Designing a minibinder against a Burkholderiales response regulator

A lone lysine, lying beside a cluster of acidic side chains and followed in the chain by a proline, is the most distinctive residue of this binding site. It belongs to a two-component system response regulator from Burkholderiales, and is flanked by a loop bearing a tyrosine and by a helix that mixes leucines with glutamates.

The target sequence is: MRTLFVEDNAELREQIGELLAEEGLAVVDCDCAEDALRLYTTQRFDLVITDVSLPQMSGIDLARAILRAQPGAWVVFLSGYALGENLSSFGPHVRALLKPFELEQLQALVEAVRASCSLRA

The starting design, a helical minibinder of 91 residues, is: MNRKEMLESLKNVYESYPEEEQKELKELLEKKAKEKGLPELTEENFFEIMYEILSLDKEFREKFKSAYKTLKEAEVERIKELKKERREKRQ

Structure prediction before any mutation:
Amino acid sequence: MRTLFVEDNAELREQIGELLAEEGLAVVDCDCAEDALRLYTTQRFDLVITDVSLPQMSGIDLARAILRAQPGAWVVFLSGYALGENLSSFGPHVRALLKPFELEQLQALVEAVRASCSLRA
Amino acid sequence: MNRKEMLESLKNVYESYPEEEQKELKELLEKKAKEKGLPELTEENFFEIMYEILSLDKEFREKFKSAYKTLKEAEVERIKELKKERREKRQ
């Protein structure tokens, strides 16, 4: 699964990117929402994973822009507080990981995306 | 570092600030939490709400840059722990 991963902190971006790759994701990372949106519009991604706290355009702003164009897109927020039931207002395939997250939580999300992609194939 | 340990680290950074700055930060946190529709601050939820607002609000992040740095460092530590857990489970 081709995955766009957005995180502004260089060390965290590297560490999470490696963990995602170990889970079998084909990761393209970037350090800001503006570049992520450009990549999303020029390439195909099965999954977007974004930190909420980005320097200028937030991860929430990024997700809104993506979902405006692709309402069924898989978007996972990395968040410091439970975003709760408001995730459904973003789209049917929007999820969140409460930071700091557990390995099992990440694995369950990856499995859900894989299952969704397999049904379409 | 689990979530409880991360919140304790945030508390330690906050309490290291002069009382005057702690008061300014608390007032700003109350304002931002209200704007976001988050619960009223209590002693029990104070650092959880702060963690959320640091994640969502640029003005608060700028006011409390050391806390933001602390959060990112703790997040890196957690990911390294998860990679170790993953390797250990595969043995």

Every structure and outcome described here is a computational prediction, and none is a laboratory measurement.

At the start, the binder's fifth helix lays V76, I79 and L82 against a patch formed by target L12, I16, L19 and F101. Its first helix covers target P100, next to the lysine, K99, and its third helix meets target Y81. Each trial applies edits chosen by a script to the working design, meaning the best design so far, and is judged against it.

Trial 1 makes the edit N2→S near the binder's amino terminus, where the asparagine only grazes target P100. Computed binding is essentially unchanged, and the edit is not kept. Serine makes the same glancing contact, so the choice between these small polar residues appears to matter little.

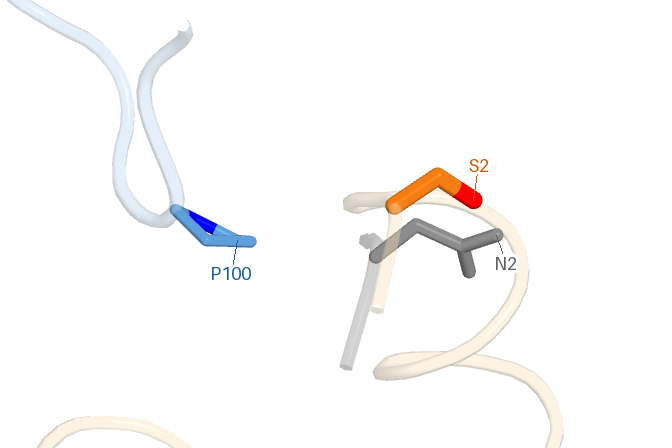
Binder edit N2→S beside target P100, with the old side chain in gray, the new one in orange and the target in blue. Only one of the repeated predictions is pictured each time, with dashes for its possible hydrogen bonds; some don't hold up in repeat predictions, and the text doesn't count them.

Trial 2 tests E52→N in the third helix, where the glutamate rests against target Y81. The modelled interface improves, and N52 enters the working design. The asparagine still touches Y81, but that ring now meets binder L56 in place of L38, E48 and I49. A shorter, neutral side chain may let this part of the binder settle more favorably around the tyrosine.

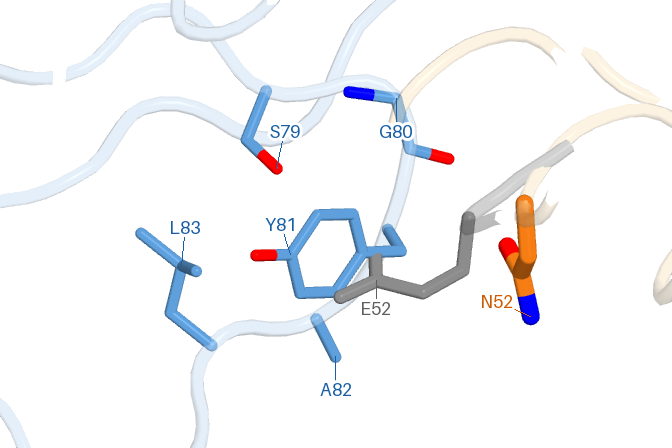
Binder edit E52→N with the target segment from S79 to L83, including Y81.

Trial 3 combines Y68→R, E75→Q and R78→N in the fifth helix. Binder Y68 brushes target D8 and S53, while E75 lies against target L12 and forms a salt bridge with K99. Binder R78 touches target P100, hydrogen-bonds to the F101 backbone and pairs with E102. Computed binding goes down sharply, and all three edits are discarded. The variant cannot be placed reliably on the target. Removing the charges behind the salt bridges is a plausible cause, although the trial does not separate the edits.

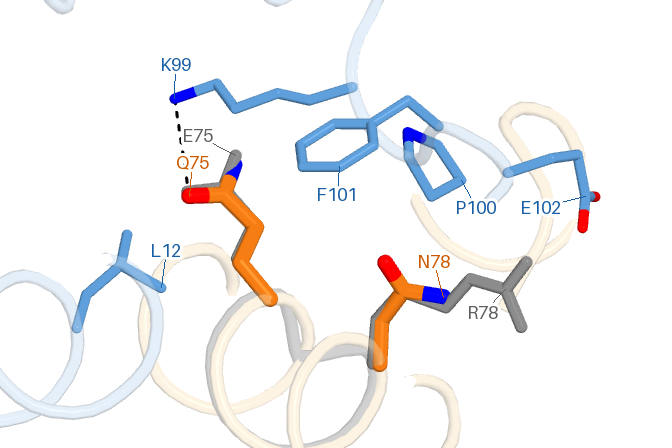
Binder edits E75→Q and R78→N with target L12 and K99 to E102.

In trial 4 the edit is K72→F, also in the fifth helix. This lysine forms salt bridges with target E7 and D51, despite lying near the positive K99. The modelled interaction gets much weaker, so K72 stays. No dependable binding arrangement emerges, probably because a bulky, nonpolar ring cannot satisfy the carboxylates of the acidic cluster.

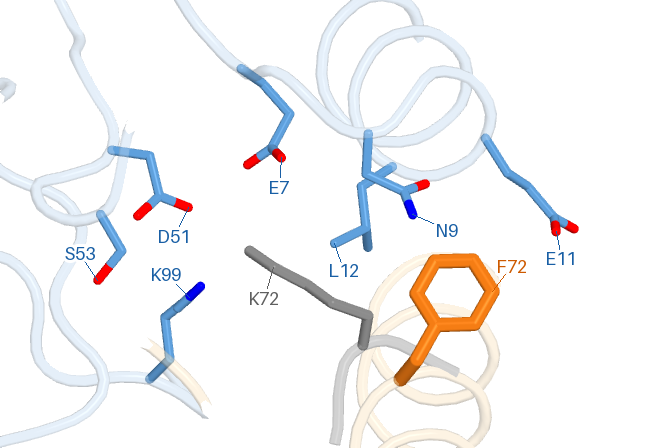
Binder edit K72→F among target residues including E7, D51 and K99.

Trial 5 pairs K58→E with K72→R. Binder K58, in the fourth helix, hydrogen-bonds to the backbone of target P55, and K72 bridges to target E7 and D51. The pair underperforms in silico and is dropped. E58 has no stable contact with the target, whereas R72 keeps the salt bridges and adds another to target D8. The cost could lie in the lost hydrogen bond, in added negative charge near an acidic target, or in the bulk of arginine.

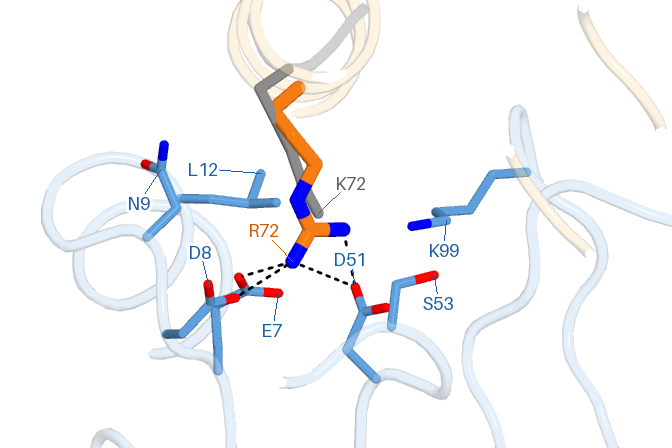
Binder edit K72→R among target residues including E7, D8, D51 and K99.

Trial 6 introduces Y51→W in the third helix, where the tyrosine lies against target G80. Computed binding goes up, and W51 is carried forward. The tryptophan reaches both G80 and K99, and farther away binder K83 picks up contacts with target Q15 and E18. Glycine leaves the loop backbone exposed, and the broader ring probably covers that surface and the neighboring lysine more fully.

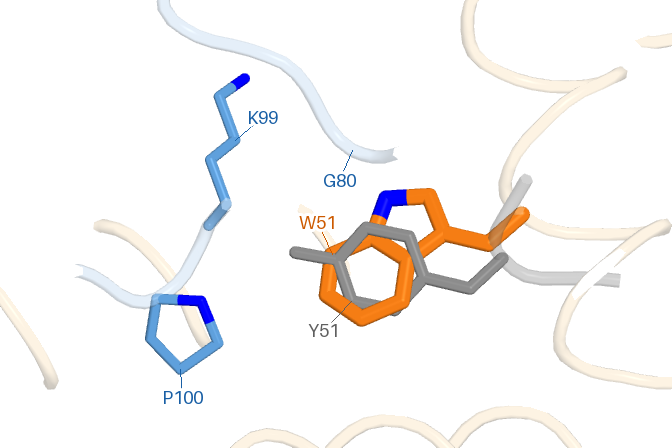
Binder edit Y51→W with target G80, K99 and P100.

Trial 7 reverses a charge with E75→R. The binder glutamate touches target L12 and pairs with K99, although it also sits near the negative D51. The modelled interface deteriorates severely, and the edit is rejected. The binder has no trustworthy placement, plausibly because arginine adds bulk and positive charge where target K99 and binder K72 are already close. Trial 3, which also removes this carboxylate, is consistent with a need for it.

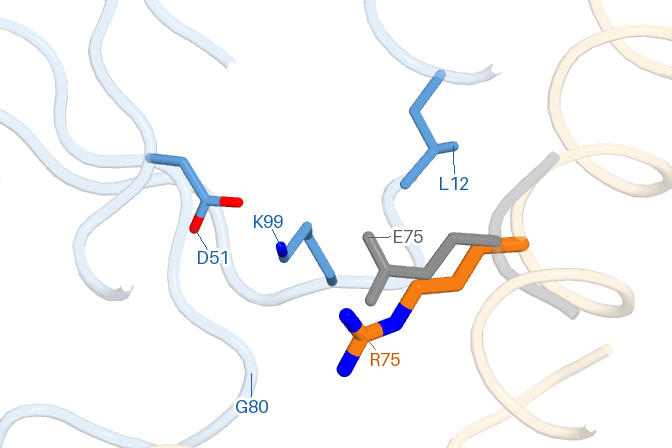
Binder edit E75→R with target L12, D51, G80 and K99.

Trial 8 makes the edit L56→Y in the third helix, where leucine leans on target Y81. The variant is inferior by the score, and L56 remains. The new ring still touches Y81, but hydrogen bonds disappear between binder R61 and the target L54 backbone, and between binder Y68 and target S53. The larger side chain may nudge the neighboring helices away from that loop.

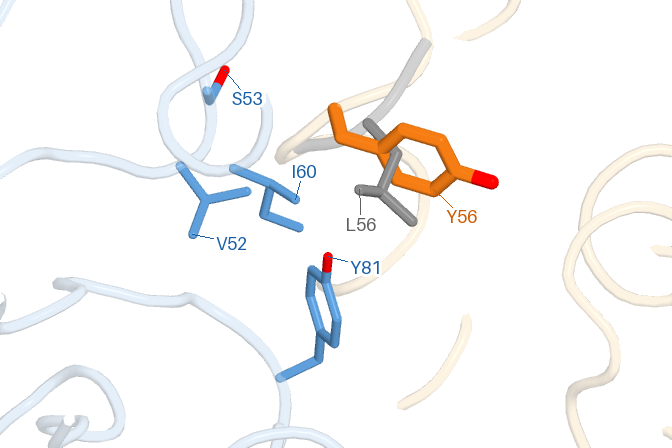
Binder edit L56→Y with target V52, S53, I60 and Y81.

Trial 9 joins E5→D in the first helix to R78→H in the fifth. Binder E5 has no lasting target contact, while R78 engages target P100, the F101 backbone and E102. The modelled interaction gets stronger, and both edits join the working design. Histidine gives up the E102 salt bridge but preserves the proline contact and backbone hydrogen bond, and binder E85 now touches target L103. A compact ring may suit the proline surface, though a contribution from D5 cannot be excluded.

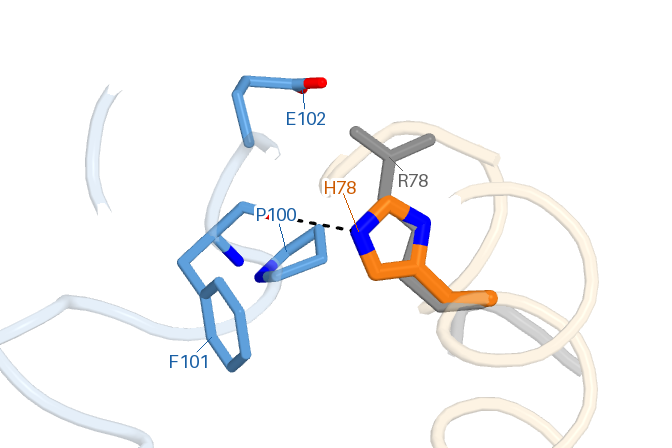
Binder edit R78→H with target P100, F101 and E102.

Trial 10 tests R61→K in the fourth helix, where arginine lies along target S53 and hydrogen-bonds to the L54 backbone. Computed binding goes down, so R61 is retained. Lysine bonds to S53 instead, and binder K58 gains a bond to the backbone of target Q56. Since the charge is the same, the reach and hydrogen-bonding geometry of arginine are the likely difference.

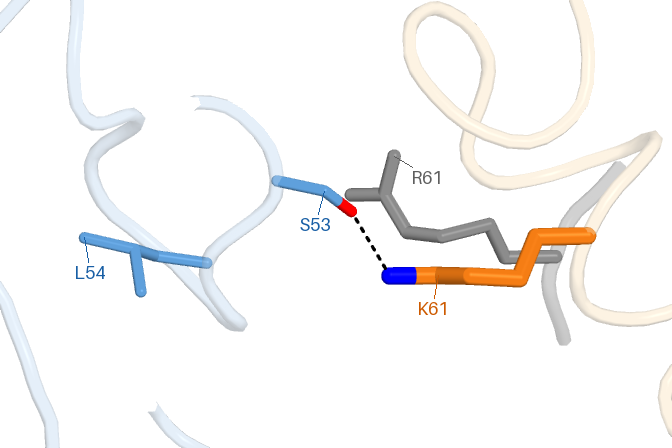
Binder edit R61→K with target S53 and L54.

In trial 11, S55→E replaces a third-helix serine that touches target Y81. The variant is about level by the score and is not adopted. Glutamate forms a salt bridge with target K99 and a hydrogen bond to the G80 backbone, but it also approaches the negative D51, and binder L82 loses touch with target L103. These gains and costs may roughly cancel.

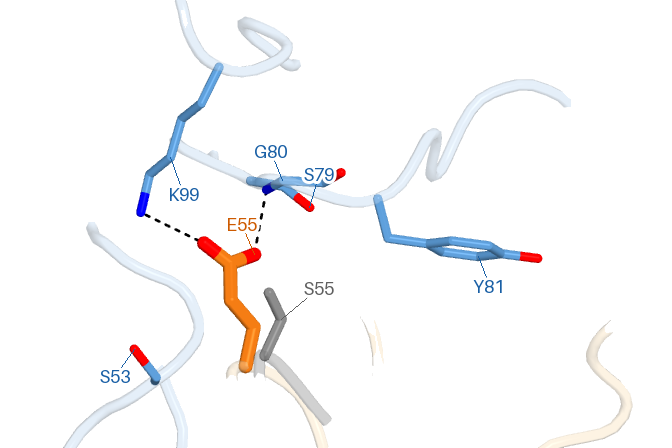
Binder edit S55→E with target S53, S79, G80, Y81 and K99.

Trial 12 brings together R3→W, Y68→S and H78→W. Binder R3, in the first helix, hydrogen-bonds to the backbones of target G80 and K99 and touches L98 and P100. Binder Y68 rests on target S53, and H78 meets target P100 and F101. This design underperforms by a wide margin in silico and is set aside. W3 keeps only the proline contact, S68 has no persistent partner, and W78 spreads over target K99 to F101 without the backbone bond. Binder W51 and S55 also lose their contacts. Lost backbone bonds and crowding by the large rings may both contribute, but no single edit can be blamed.

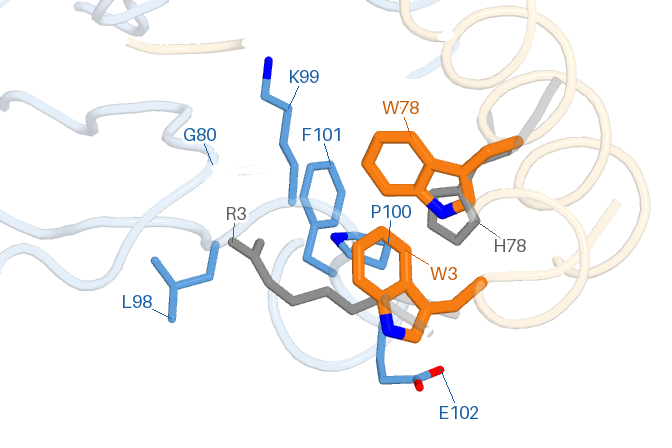
Binder edits H78→W and R3→W with target G80 and L98 to E102.

Trial 13 applies M6→I, N52→E and H78→R, the latter two restoring starting residues. Binder M6 and H78 both touch target P100, H78 also bonds to the F101 backbone, and binder N52 meets target Y81. The result is far inferior by the score, and the working design stands. I6 still touches P100, R78 trades the backbone bond for a salt bridge with target E102, and E52 hydrogen-bonds to target S53, G80 and Y81. Meanwhile binder S55 and L56 leave Y81, and K72 loses its bridge to target E7. The pattern suggests a shifted binder whose new bonds do not repay the disturbance.

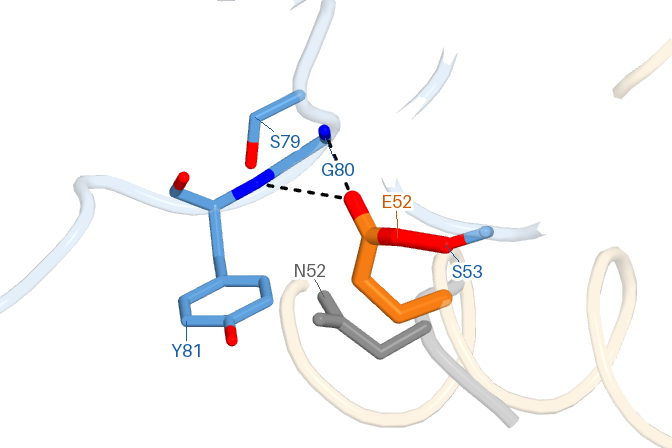
Binder edit N52→E, with the old binder laid onto the new pose, beside target S53, S79, G80 and Y81.

Trial 14 makes the edit R86→V toward the end of the fifth helix. The arginine bonds to the backbone of target E22, pairs with E23 and touches L103. Computed binding holds about steady, and R86 stays. Valine keeps only the L103 contact, but binder R90 takes over the bond to E22, which may explain why this edge of the interface tolerates the change.

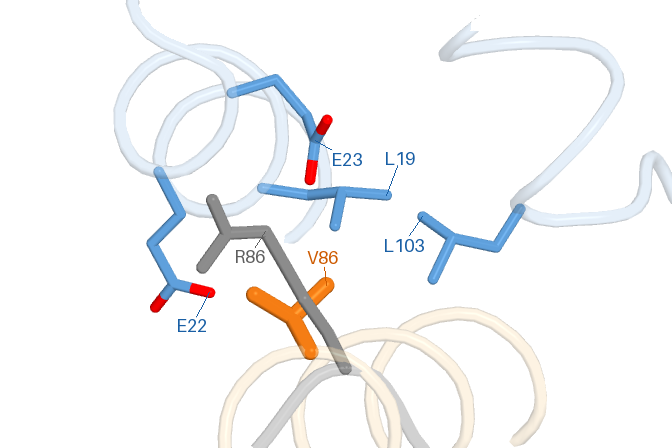
Binder edit R86→V with target L19, E22, E23 and L103.

Trial 15 combines N2→S, M6→F and S55→E. Binder N2 skims target P100, M6 rests on that proline, and S55 touches target Y81. The combination outperforms the working design in silico, and all three edits are kept. S2 remains marginal and F6 lies against P100, while E55 touches target S79, bonds to the G80 backbone and pairs with K99, still close to D51. Since N2→S and S55→E each make little difference alone, an aromatic ring on the proline is an attractive explanation. M6→F is not tested by itself, however, and the edits may act together.

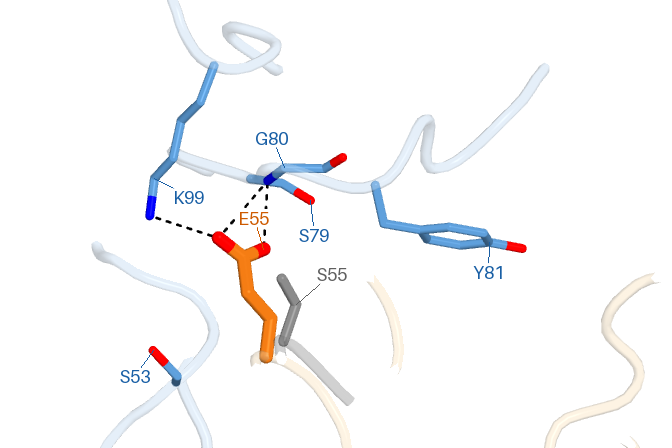
Binder edit S55→E beside target S53, S79, G80, Y81 and K99.

Trial 16 tests A67→L at a fifth-helix position with no consistent target contact. The modelled interaction is much the same, and alanine is retained. Leucine also fails to engage the target, which probably explains the indifference.

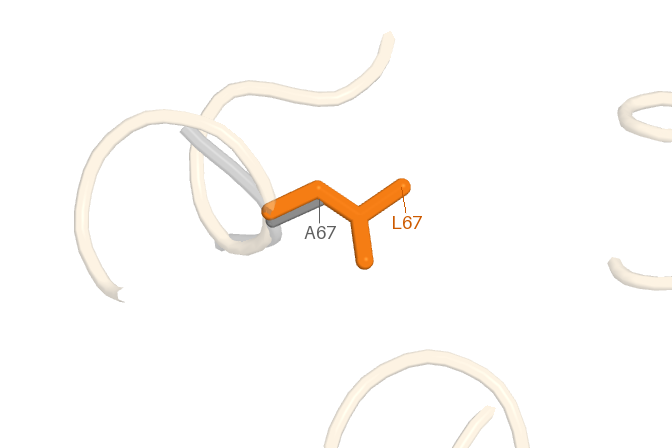
Binder edit A67→L, with no target residue near enough to be drawn.

Trial 17 makes the edit I53→V at a third-helix position that likewise has no regular partner on the target. Computed binding hardly moves, and the edit is not kept. Valine makes no stable contact either, and the binder seems to tolerate the slightly smaller side chain.

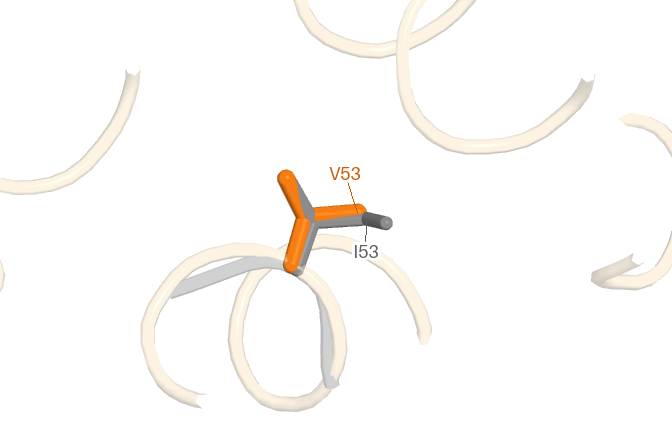
Binder edit I53→V, with no target residue within drawing range.

The best design overall is therefore that of trial 15, which carries N2→S, E5→D, M6→F, Y51→W, E52→N, S55→E and R78→H. It is far superior to the starting design by the score, and its interface is predicted with confidence.

Its sequence is: MSRKDFLESLKNVYESYPEEEQKELKELLEKKAKEKGLPELTEENFFEIMWNILELDKEFREKFKSAYKTLKEAEVEHIKELKKERREKRQ

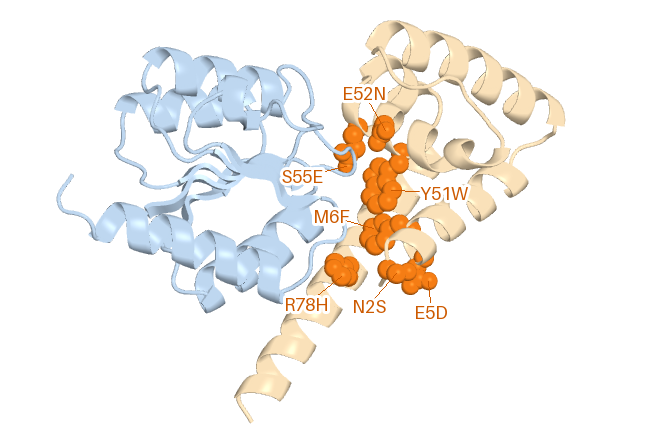
The whole final complex, with the target in pale blue, the binder in pale orange and the side chains that differ from the start as orange spheres.

Against this target, the predictions favor matched charges around K99 and the acidic cluster: a lysine at binder position 72 for target E7 and D51, and a glutamate at 75 for K99. Beside the target's G80 and Y81 they prefer tryptophan over tyrosine at binder position 51, asparagine over glutamate at 52, and leucine over tyrosine at 56. Arginine at 61 is preferred for reaching the target L54 backbone. With less certainty, because the edits come in groups, they favor binder F6 and H78 around target P100, with R3 bonding to the nearby backbone. Binder V76, I79 and L82 cover the target's hydrophobic patch in both the starting and final models, although no trial tests them.

The predictions argue against an aromatic ring at binder position 72, a positive charge at 75, and added bulk that costs backbone hydrogen bonds. They are indifferent to the single edits tried at 2, 53, 55, 67 and 86. A new salt bridge does not reliably raise computed binding, so the favored side chains are those that fit their own patch while leaving the central charge pairs intact.